# Editing a nanobody against the repressor ArsD

A methionine sits on a helical stretch of ArsD, its flexible, greasy side chain surrounded by prolines, aromatic rings and a second methionine. That patch, on the arsenical resistance operon transcriptional repressor from Longimonas, is where our nanobody is modelled to sit. The structures and outcomes here are computed predictions, plausible but never checked by measurement.

The target sequence is: MPLPTFSASLNRTKATMPKEATMPTIDVFDPPMCCSTGVCGPEADETLVAFSGALRKLRRHGAEVTRYNPSTTPEAFMDTAVVYDALMDDGHDVLPLILVDGEIVHTGDYPSRDELNQLVGLEPA

The starting nanobody is: EVQLLESGGGLVQAGDSLRLSCAASGRIRSVYSIGWFRQAPGKEREFVAAIIWIFGDTYYADSVKGRFTISRDNAKNTVYLQMNSLKPEDTAIYYCAASTDITDDEELRESEVSYWGQGTQVTVSS

Predicted starting complex, target first:
Amino acid sequence: MPLPTFSASLNRTKATMPKEATMPTIDVFDPPMCCSTGVCGPEADETLVAFSGALRKLRRHGAEVTRYNPSTTPEAFMDTAVVYDALMDDGHDVLPLILVDGEIVHTGDYPSRDELNQLVGLEPA
Amino acid sequence: EVQLLESGGGLVQAGDSLRLSCAASGRIRSVYSIGWFRQAPGKEREFVAAIIWIFGDTYYADSVKGRFTISRDNAKNTVYLQMNSLKPEDTAIYYCAASTDITDDEELRESEVSYWGQGTQVTVSS
């Protein structure tokens, strides 16, 4: 009594978790630039340069990063309620102000690269 | 709808100081800048000073630089014009003015004004 044998090809298409690309949305509200007459001398801030670099790296890795400047995008400061309220309650010293997914996570200075990574929910410091 | 209510005008002598107030109410979140214009008898209304409401940057007409100071009180939604070393040529009706236009930071132009106060008289006698 021969039994039929069935060979099944194994598909490597096992169920995969849906790829949910939950990119952090990072909004940076910069203070007014250093002085109204332009260059403020050699006090270009190494922290600001490092911060801008950290943001570019986050953007390359899929974060949605937007920066707002009072000179070029003042409407964002008026239209973003948590930012408007912070400025009206606490004044200019609240800038720079960083939102992650619409919530204030940092105010008053620029965080280091490691601090920024922690604020946006990237694990290791 | 923004309402502007001026106060603090009056009669003073040359060399005196006076502080004007402008209380803003209504849809204040739409306001970008608040400032002061003045109109002397027989003259065109002219810019005096302005403050960018949210940022606090201040601008002055040349004729008042060093004598007048514009400031704000965020808690009261109020703008002040401190007028020192007053001169007879400062005699005018002073108008509070608000703009909802995001404009050049160097001056508030009359064409950019969205809301006017009723005006307050300042008279400087010699």

Residues are numbered sequentially along each chain, with no antibody numbering scheme. The central methionine is the target's Met78, which the binder initially meets with Tyr32, Ile54 and Ile102, one from each of its CDR loops. Every mutant is made from and compared with the parent, the best design so far. Edits are always to the binder.

## Phenylalanine 55 to serine, glycine 56 to aspartate

In CDR2, Phe55 rests against the target's Pro70, Pro74 and Phe77 and makes a backbone hydrogen bond to its His92, which Gly56 only grazes. This mutant underperforms in silico and cannot be placed reliably on the target. Serine probably leaves a nonpolar surface uncovered, though replacing a flexible glycine could also strain the loop.

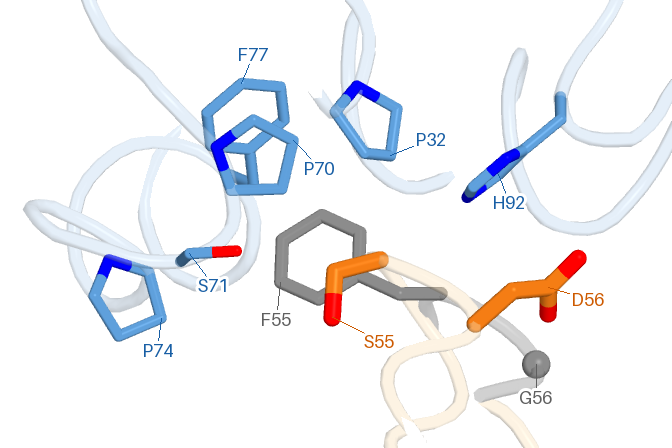
Phenylalanine 55 to serine and glycine 56 to aspartate near the target's Pro70, Pro74, Phe77 and His92, with old side chains gray, new ones orange and target residues blue. Dashes in these pictures mark polar contacts in a single prediction; the text goes by what most predictions agree on, which may be fewer bonds.

## Tryptophan 53 to leucine, isoleucine 54 to leucine

Also in CDR2, Trp53 leans on the target's Met88, while Ile54 nestles among its Phe77, Met78, Tyr84 and Leu87. The pair is predicted to be helpful, and this mutant becomes the parent. Leu53 only brushes Met88, but Leu54 reaches it while keeping the isoleucine's partners. Perhaps the smaller residue at 53 lets its neighbor settle in, although the edits are not tested separately.

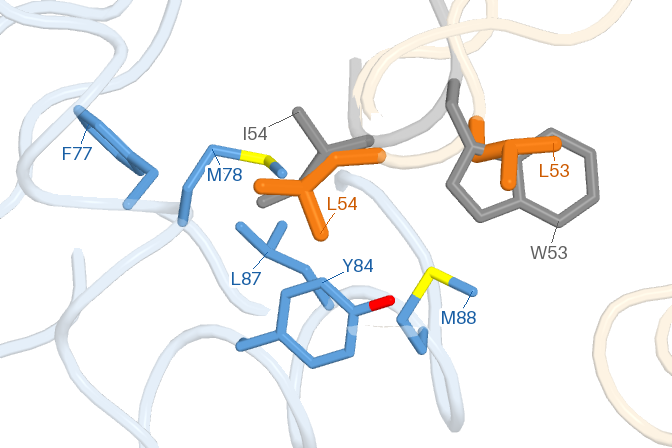
Tryptophan 53 to leucine and isoleucine 54 to leucine, with the target's Phe77, Met78, Tyr84, Leu87 and Met88.

## Valine 31 to isoleucine, serine 111 to glutamate

Val31 in CDR1 skims the target's Met78, and Ser111 in CDR3 has no lasting contact. The edits are predicted to be harmless but bring no gain, so the parent stays. Ile31 remains at the fringe and Glu111 finds no partner, which likely explains the unchanged result.

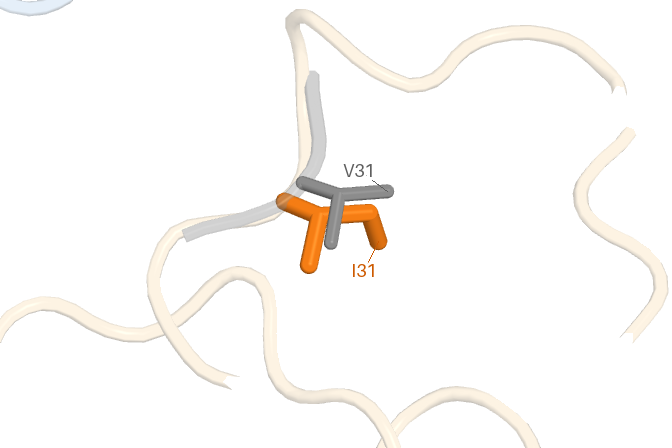
Valine 31 to isoleucine, with no target residue near enough to draw.

## Isoleucine 28 to methionine, glycine 56 to serine

Both original residues lie at the rim, Ile28 of CDR1 just reaching the target's Tyr84 and Gly56 its His92. The mutant underperforms badly in silico, with no dependable binding position. Such faint contacts don't explain the drop, so either residue may matter for loop shape.

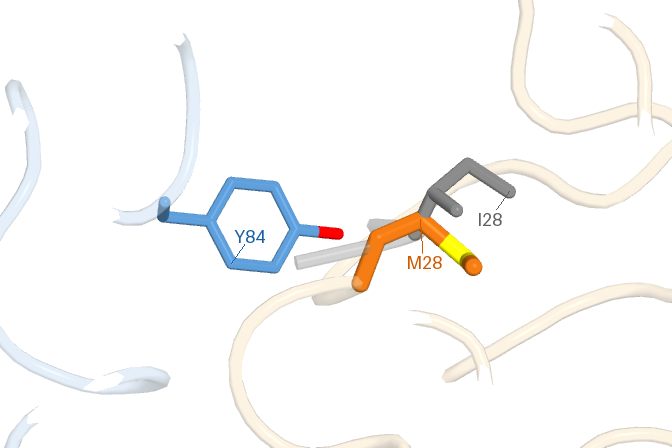
Isoleucine 28 to methionine beside the target's Tyr84.

## Valine 31 to leucine, leucine 54 to glutamate

Val31 has only its glancing contact with the target's Met78, whereas Leu54 fills the space between Phe77, Met78, Tyr84, Leu87 and Met88. Together the edits are predicted to be very harmful, and the complex becomes uncertain. Glutamate is the likelier cause, since burying a charge among nonpolar groups costs it favorable contact with water.

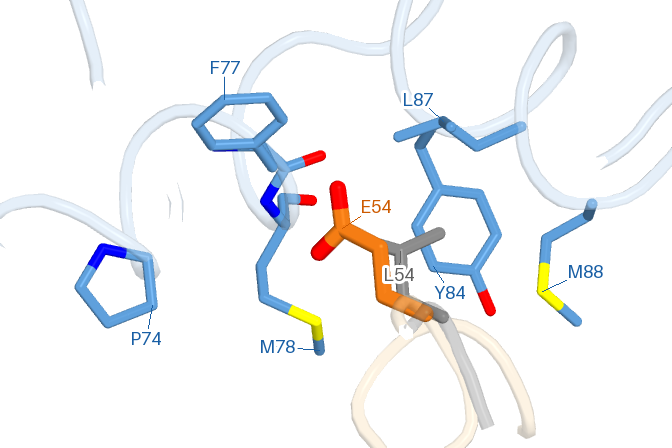
Leucine 54 to glutamate, laid onto the parent's pose among the target's Phe77, Met78, Tyr84, Leu87 and Met88.

## Isoleucine 28 to phenylalanine, tyrosine 32 to phenylalanine

In CDR1, Ile28 grazes the target's Tyr84 and Tyr32 lies against its Met78. In silico, this mutant underperforms by a wide margin, and its placement is unresolved. A bulky ring at 28 may distort the loop, or the hydroxyl at 32 may matter in a way the contacts don't show.

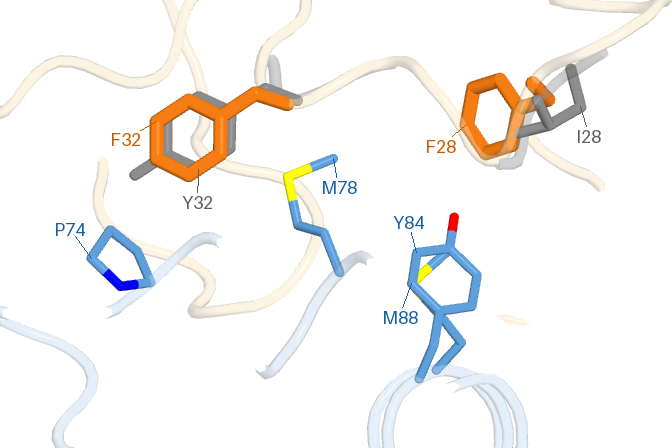
Isoleucine 28 and tyrosine 32, each to phenylalanine, near the target's Pro74, Met78, Tyr84 and Met88.

## Arginine 29 to tryptophan, phenylalanine 55 to serine

Arg29 in CDR1 lies along the target's Tyr84 and forms a salt bridge with its Asp85, while Phe55 covers Pro70, Pro74 and Phe77. The combination is predicted to be severely harmful, leaving no trustworthy pose. Tryptophan cannot pair with a charge as arginine does, and serine lacks the ring, so both sides of the interface probably suffer.

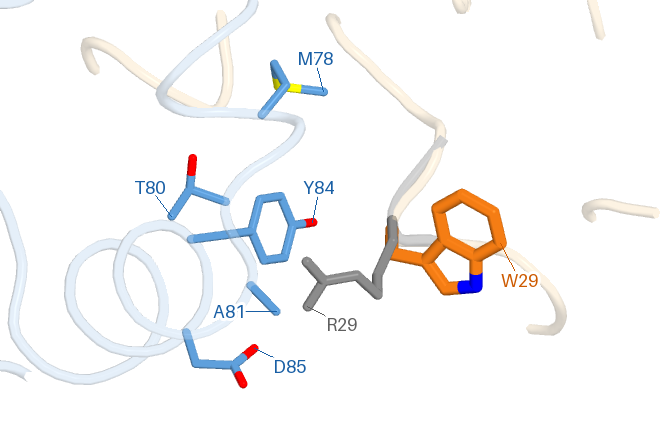
Arginine 29 to tryptophan, overlaid on the parent's pose near the target's Met78, Tyr84 and Asp85.

## Isoleucine 28 to proline, arginine 29 to leucine

These neighbors share the target's Tyr84, Ile28 lightly and Arg29 more fully, and the arginine also pairs with Asp85. The mutant heavily underperforms the parent in silico and finds no clear seat. Proline restricts the backbone and leucine offers no polar group, either of which could unsettle CDR1.

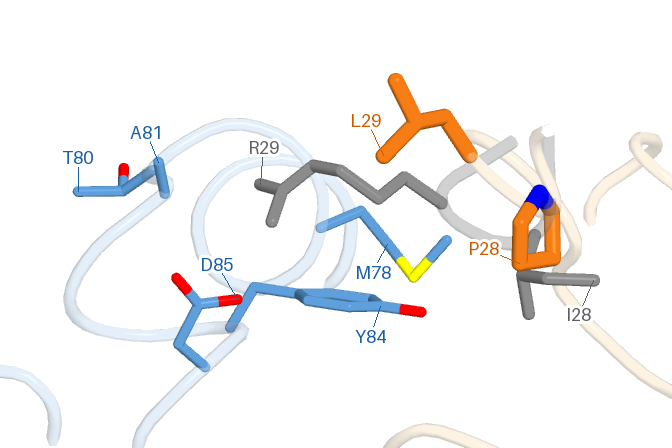
Isoleucine 28 to proline and arginine 29 to leucine, set on the parent's pose by the target's Met78, Tyr84 and Asp85.

## Isoleucine 28 to tryptophan, phenylalanine 55 to histidine

Ile28 sits at the edge of the target's Tyr84, and Phe55 meets its Pro70, Pro74 and Phe77. These edits are predicted to be strongly harmful, and the docking is ambiguous. Histidine keeps a ring, but a smaller, more polar one that may suit this surface poorly. The large tryptophan could equally be responsible.

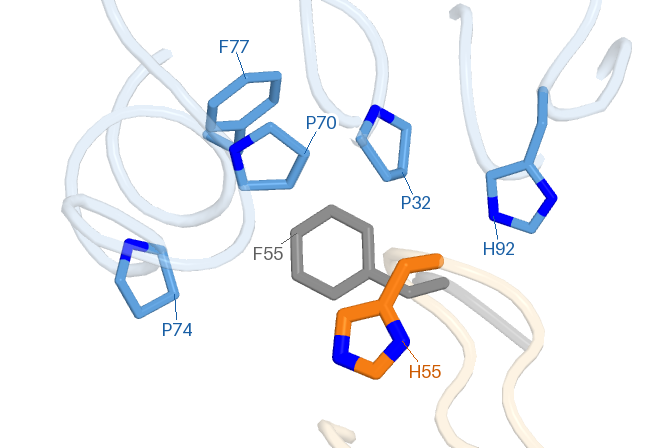
Phenylalanine 55 to histidine, with the target's Pro70, Pro74, Phe77 and His92.

## Aspartate 101 to threonine, aspartate 104 to histidine

Neither of these CDR3 aspartates holds a steady contact with the target. The mutant outperforms the parent in silico and replaces it. Thr101 still has no partner, but His104 hydrogen bonds to the backbone of the target's Ser71 and rests on its Pro74. A ring that also carries polar atoms plausibly suits this edge, though shedding negative charge near the target's Glu75 may contribute.

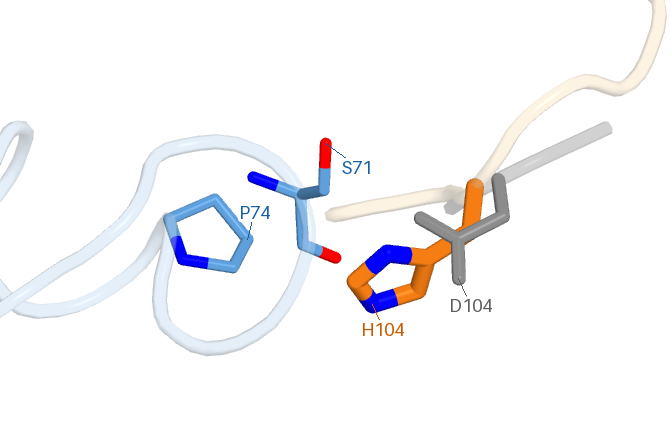
Aspartate 104 to histidine beside the target's Ser71 and Pro74.

## Leucine 54 to tryptophan, histidine 104 to asparagine

Leu54 occupies the hydrophobic cluster around the target's Met78 and Tyr84, and His104 contacts its Ser71 and Pro74. The predicted effect is very harmful, with no convincing arrangement of the two proteins. Tryptophan may be too large for the space, and asparagine, though able to hydrogen bond, has no ring to lay against proline.

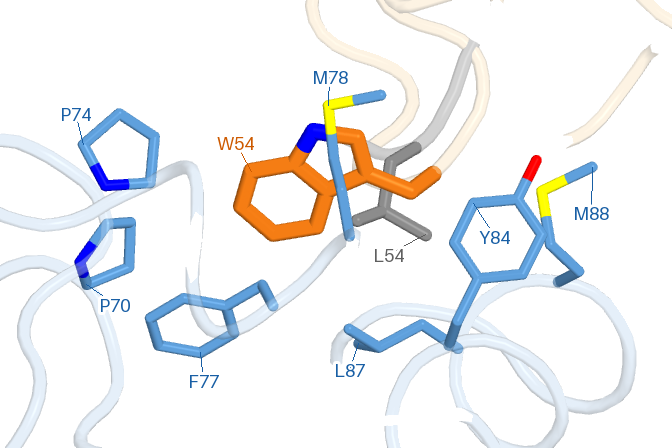
Leucine 54 to tryptophan among the target's Phe77, Met78, Tyr84, Leu87 and Met88.

## Leucine 54 to valine, serine 114 to aspartate

Leu54 spans the target's Phe77, Met78, Tyr84, Leu87 and Met88, while Ser114 in CDR3 has no regular partner. This pair is predicted to be helpful and is carried forward as the new parent.

Val54 keeps only Met78, Tyr84 and Leu87, and Asp114 stays out of contact. Elsewhere, the binder's Leu53 closes on Met88 and its Ile102 on Met78, while Arg29 trades its Asp85 salt bridge for a hydrogen bond to the Met78 backbone. The compact valine may let the surrounding loops sit closer, but its effect cannot be separated from the aspartate's.

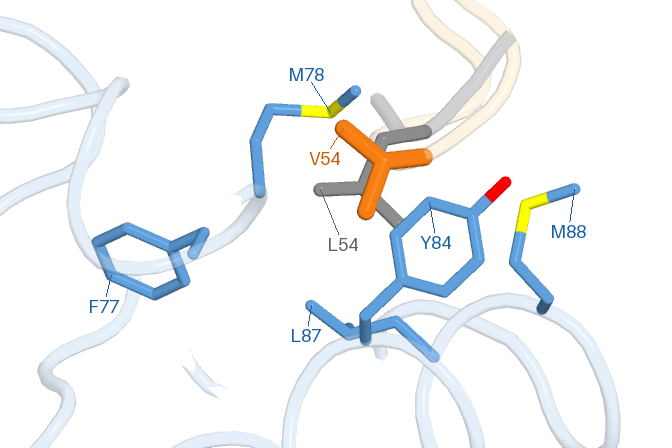
Leucine 54 to valine, with the target's Phe77, Met78, Tyr84, Leu87 and Met88.

## Leucine 53 to arginine, phenylalanine 55 to histidine

Leu53 now presses on the target's Met88, and Phe55 still covers its Pro70, Pro74 and Phe77. This mutant underperforms sharply in silico and cannot be positioned with confidence. Both edits bring polar groups to nonpolar surfaces, which probably weakens the packing of CDR2.

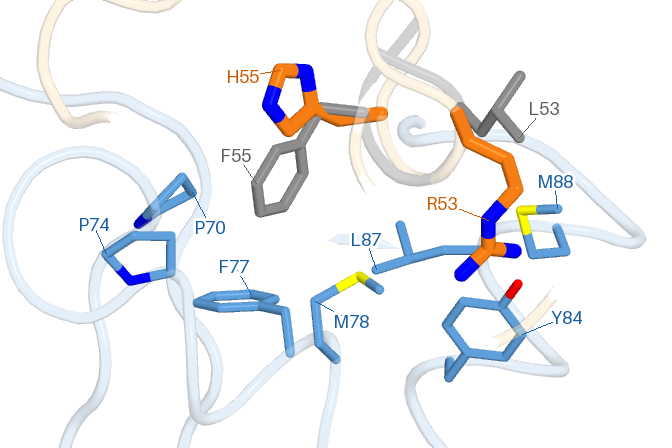
Leucine 53 to arginine and phenylalanine 55 to histidine, placed on the parent's pose near the target's Pro74, Phe77 and Met88.

## Serine 30 to histidine, valine 31 to tyrosine

Ser30 and Val31 of CDR1 each just reach the target's Met78. The edits are predicted to be highly harmful. His30 grazes the target's Tyr84, and Tyr31 both Met78 and Tyr84. The binder's Ile28 and Arg72 pick up Met88, but its Asn74 stops packing there, Arg29 loses its backbone hydrogen bond, and His104 loses a contact with the target's Thr72. The larger side chains seem to shift the whole binder while adding little themselves.

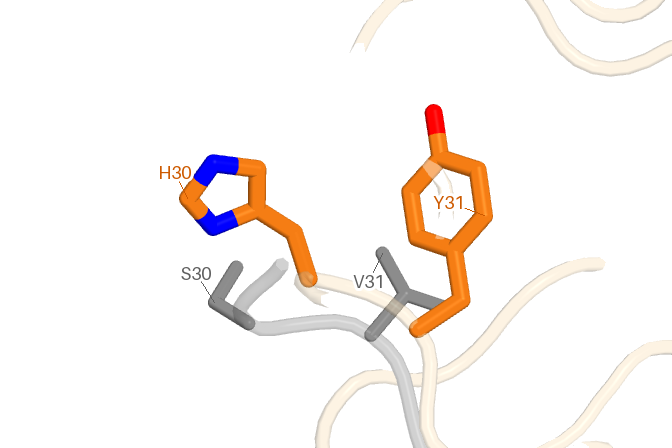
Serine 30 to histidine and valine 31 to tyrosine, with no target residue close enough to show.

## Arginine 29 to lysine, tyrosine 32 to phenylalanine

Arg29 hydrogen bonds to the backbone of the target's Met78 and lies along its Tyr84, while Tyr32 touches Met78. In silico, the mutant underperforms. Lys29 keeps Tyr84 and forms a salt bridge with Asp85, but lacks the backbone bond, and Phe32 still meets Met78. The salt bridge may be a poor substitute, or the missing hydroxyl may carry the cost.

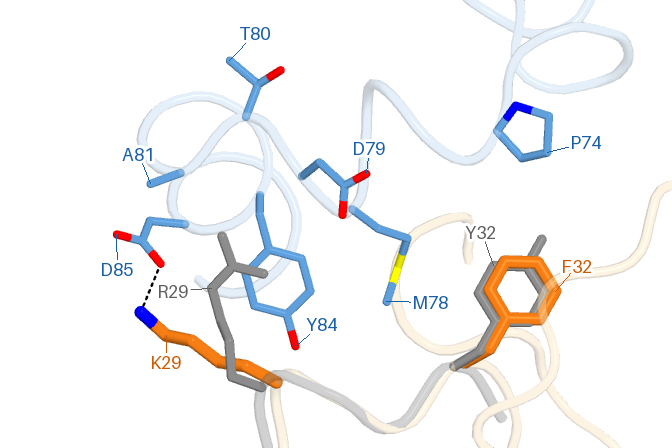
Arginine 29 to lysine and tyrosine 32 to phenylalanine, near the target's Met78, Tyr84 and Asp85.

## Valine 31 to leucine, tyrosine 32 to lysine

Both original residues face the target's Met78, Val31 faintly and Tyr32 firmly. Replacing them is predicted to be very harmful, and no reliable pose emerges. A charged, flexible lysine is probably a poor stand-in for a ring against methionine, although leucine may contribute.

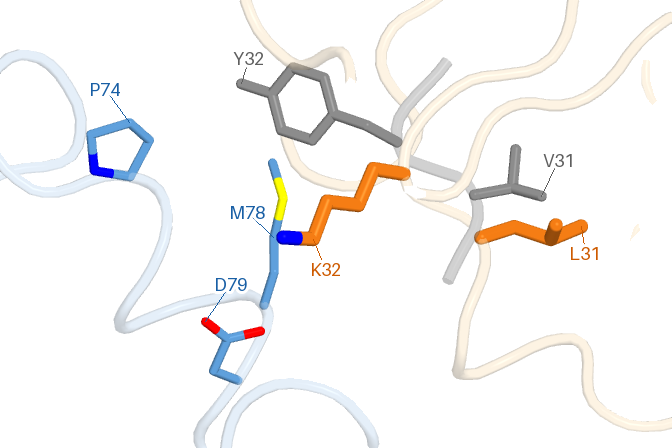
Valine 31 to leucine and tyrosine 32 to lysine, with the target's Pro74, Met78 and Asp79.

## Leucine 53 to asparagine, valine 54 to leucine

Leu53 covers the target's Met88, and Val54 sits against its Met78, Tyr84 and Leu87. The mutant greatly underperforms in silico. Asn53 makes no steady contact, while Leu54 gains Phe77 and Met88 but loses Leu87. The binder's Arg29 swaps its backbone bond for the Asp85 salt bridge, and its His104 leaves the target's Thr72. Leucine at 54 served earlier parents, so the polar asparagine is the stronger suspect, though undoing the valine may add to the loss.

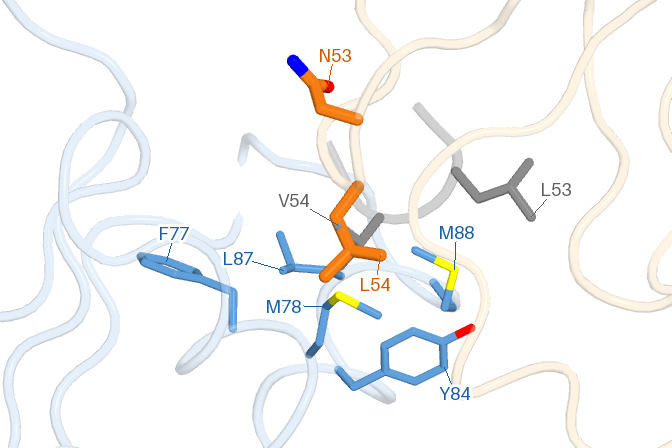
Leucine 53 to asparagine and valine 54 to leucine, with the target's Phe77, Met78, Tyr84, Leu87 and Met88.

## The resulting design

The best design overall carries Leu53, Val54, Thr101, His104 and Asp114. It far outperforms the starting nanobody in silico, and its interface is predicted with confidence.

Its sequence is: EVQLLESGGGLVQAGDSLRLSCAASGRIRSVYSIGWFRQAPGKEREFVAAIILVFGDTYYADSVKGRFTISRDNAKNTVYLQMNSLKPEDTAIYYCAASTTITHDEELRESEVDYWGQGTQVTVSS

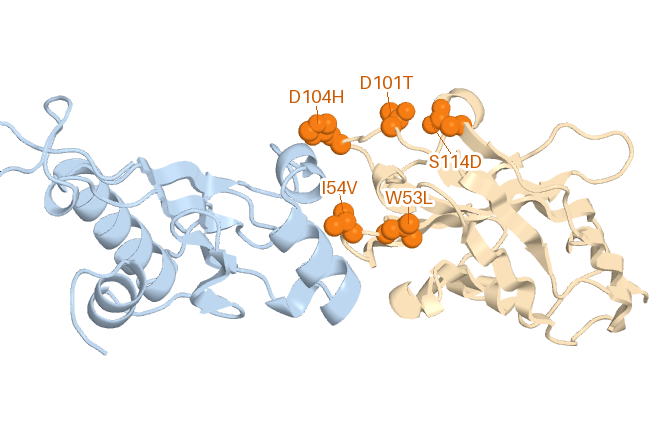
The whole final complex, with the target pale blue, the binder pale orange and side chains that differ from the start as orange spheres.

## What this target wants from a binder

The predictions favor a hydrophobic center with close-fitting side chains. In the binder's CDR2, that means leucine at 53 against the target's Met88, a compact aliphatic residue at 54 among Met78, Tyr84 and Leu87, and phenylalanine at 55 over Pro70, Pro74 and Phe77. The binder's Tyr32 and Ile102 complete the cover around Met78.

At the rim, they favor residues that both pack and hydrogen bond to the target's backbone: Arg29 to Met78, His104 to Ser71, and the unedited framework residue Asn74 to Met88.

Because edits come in pairs, the warnings are tentative for any single position. The predictions argue against polar or charged residues at binder positions 53 to 55, tryptophan at 54, and added bulk at 30 and 31 together. Every mutant that replaces Ile28, Arg29, Tyr32 or Gly56 also underperforms, so these are best kept, even where they hardly reach the target.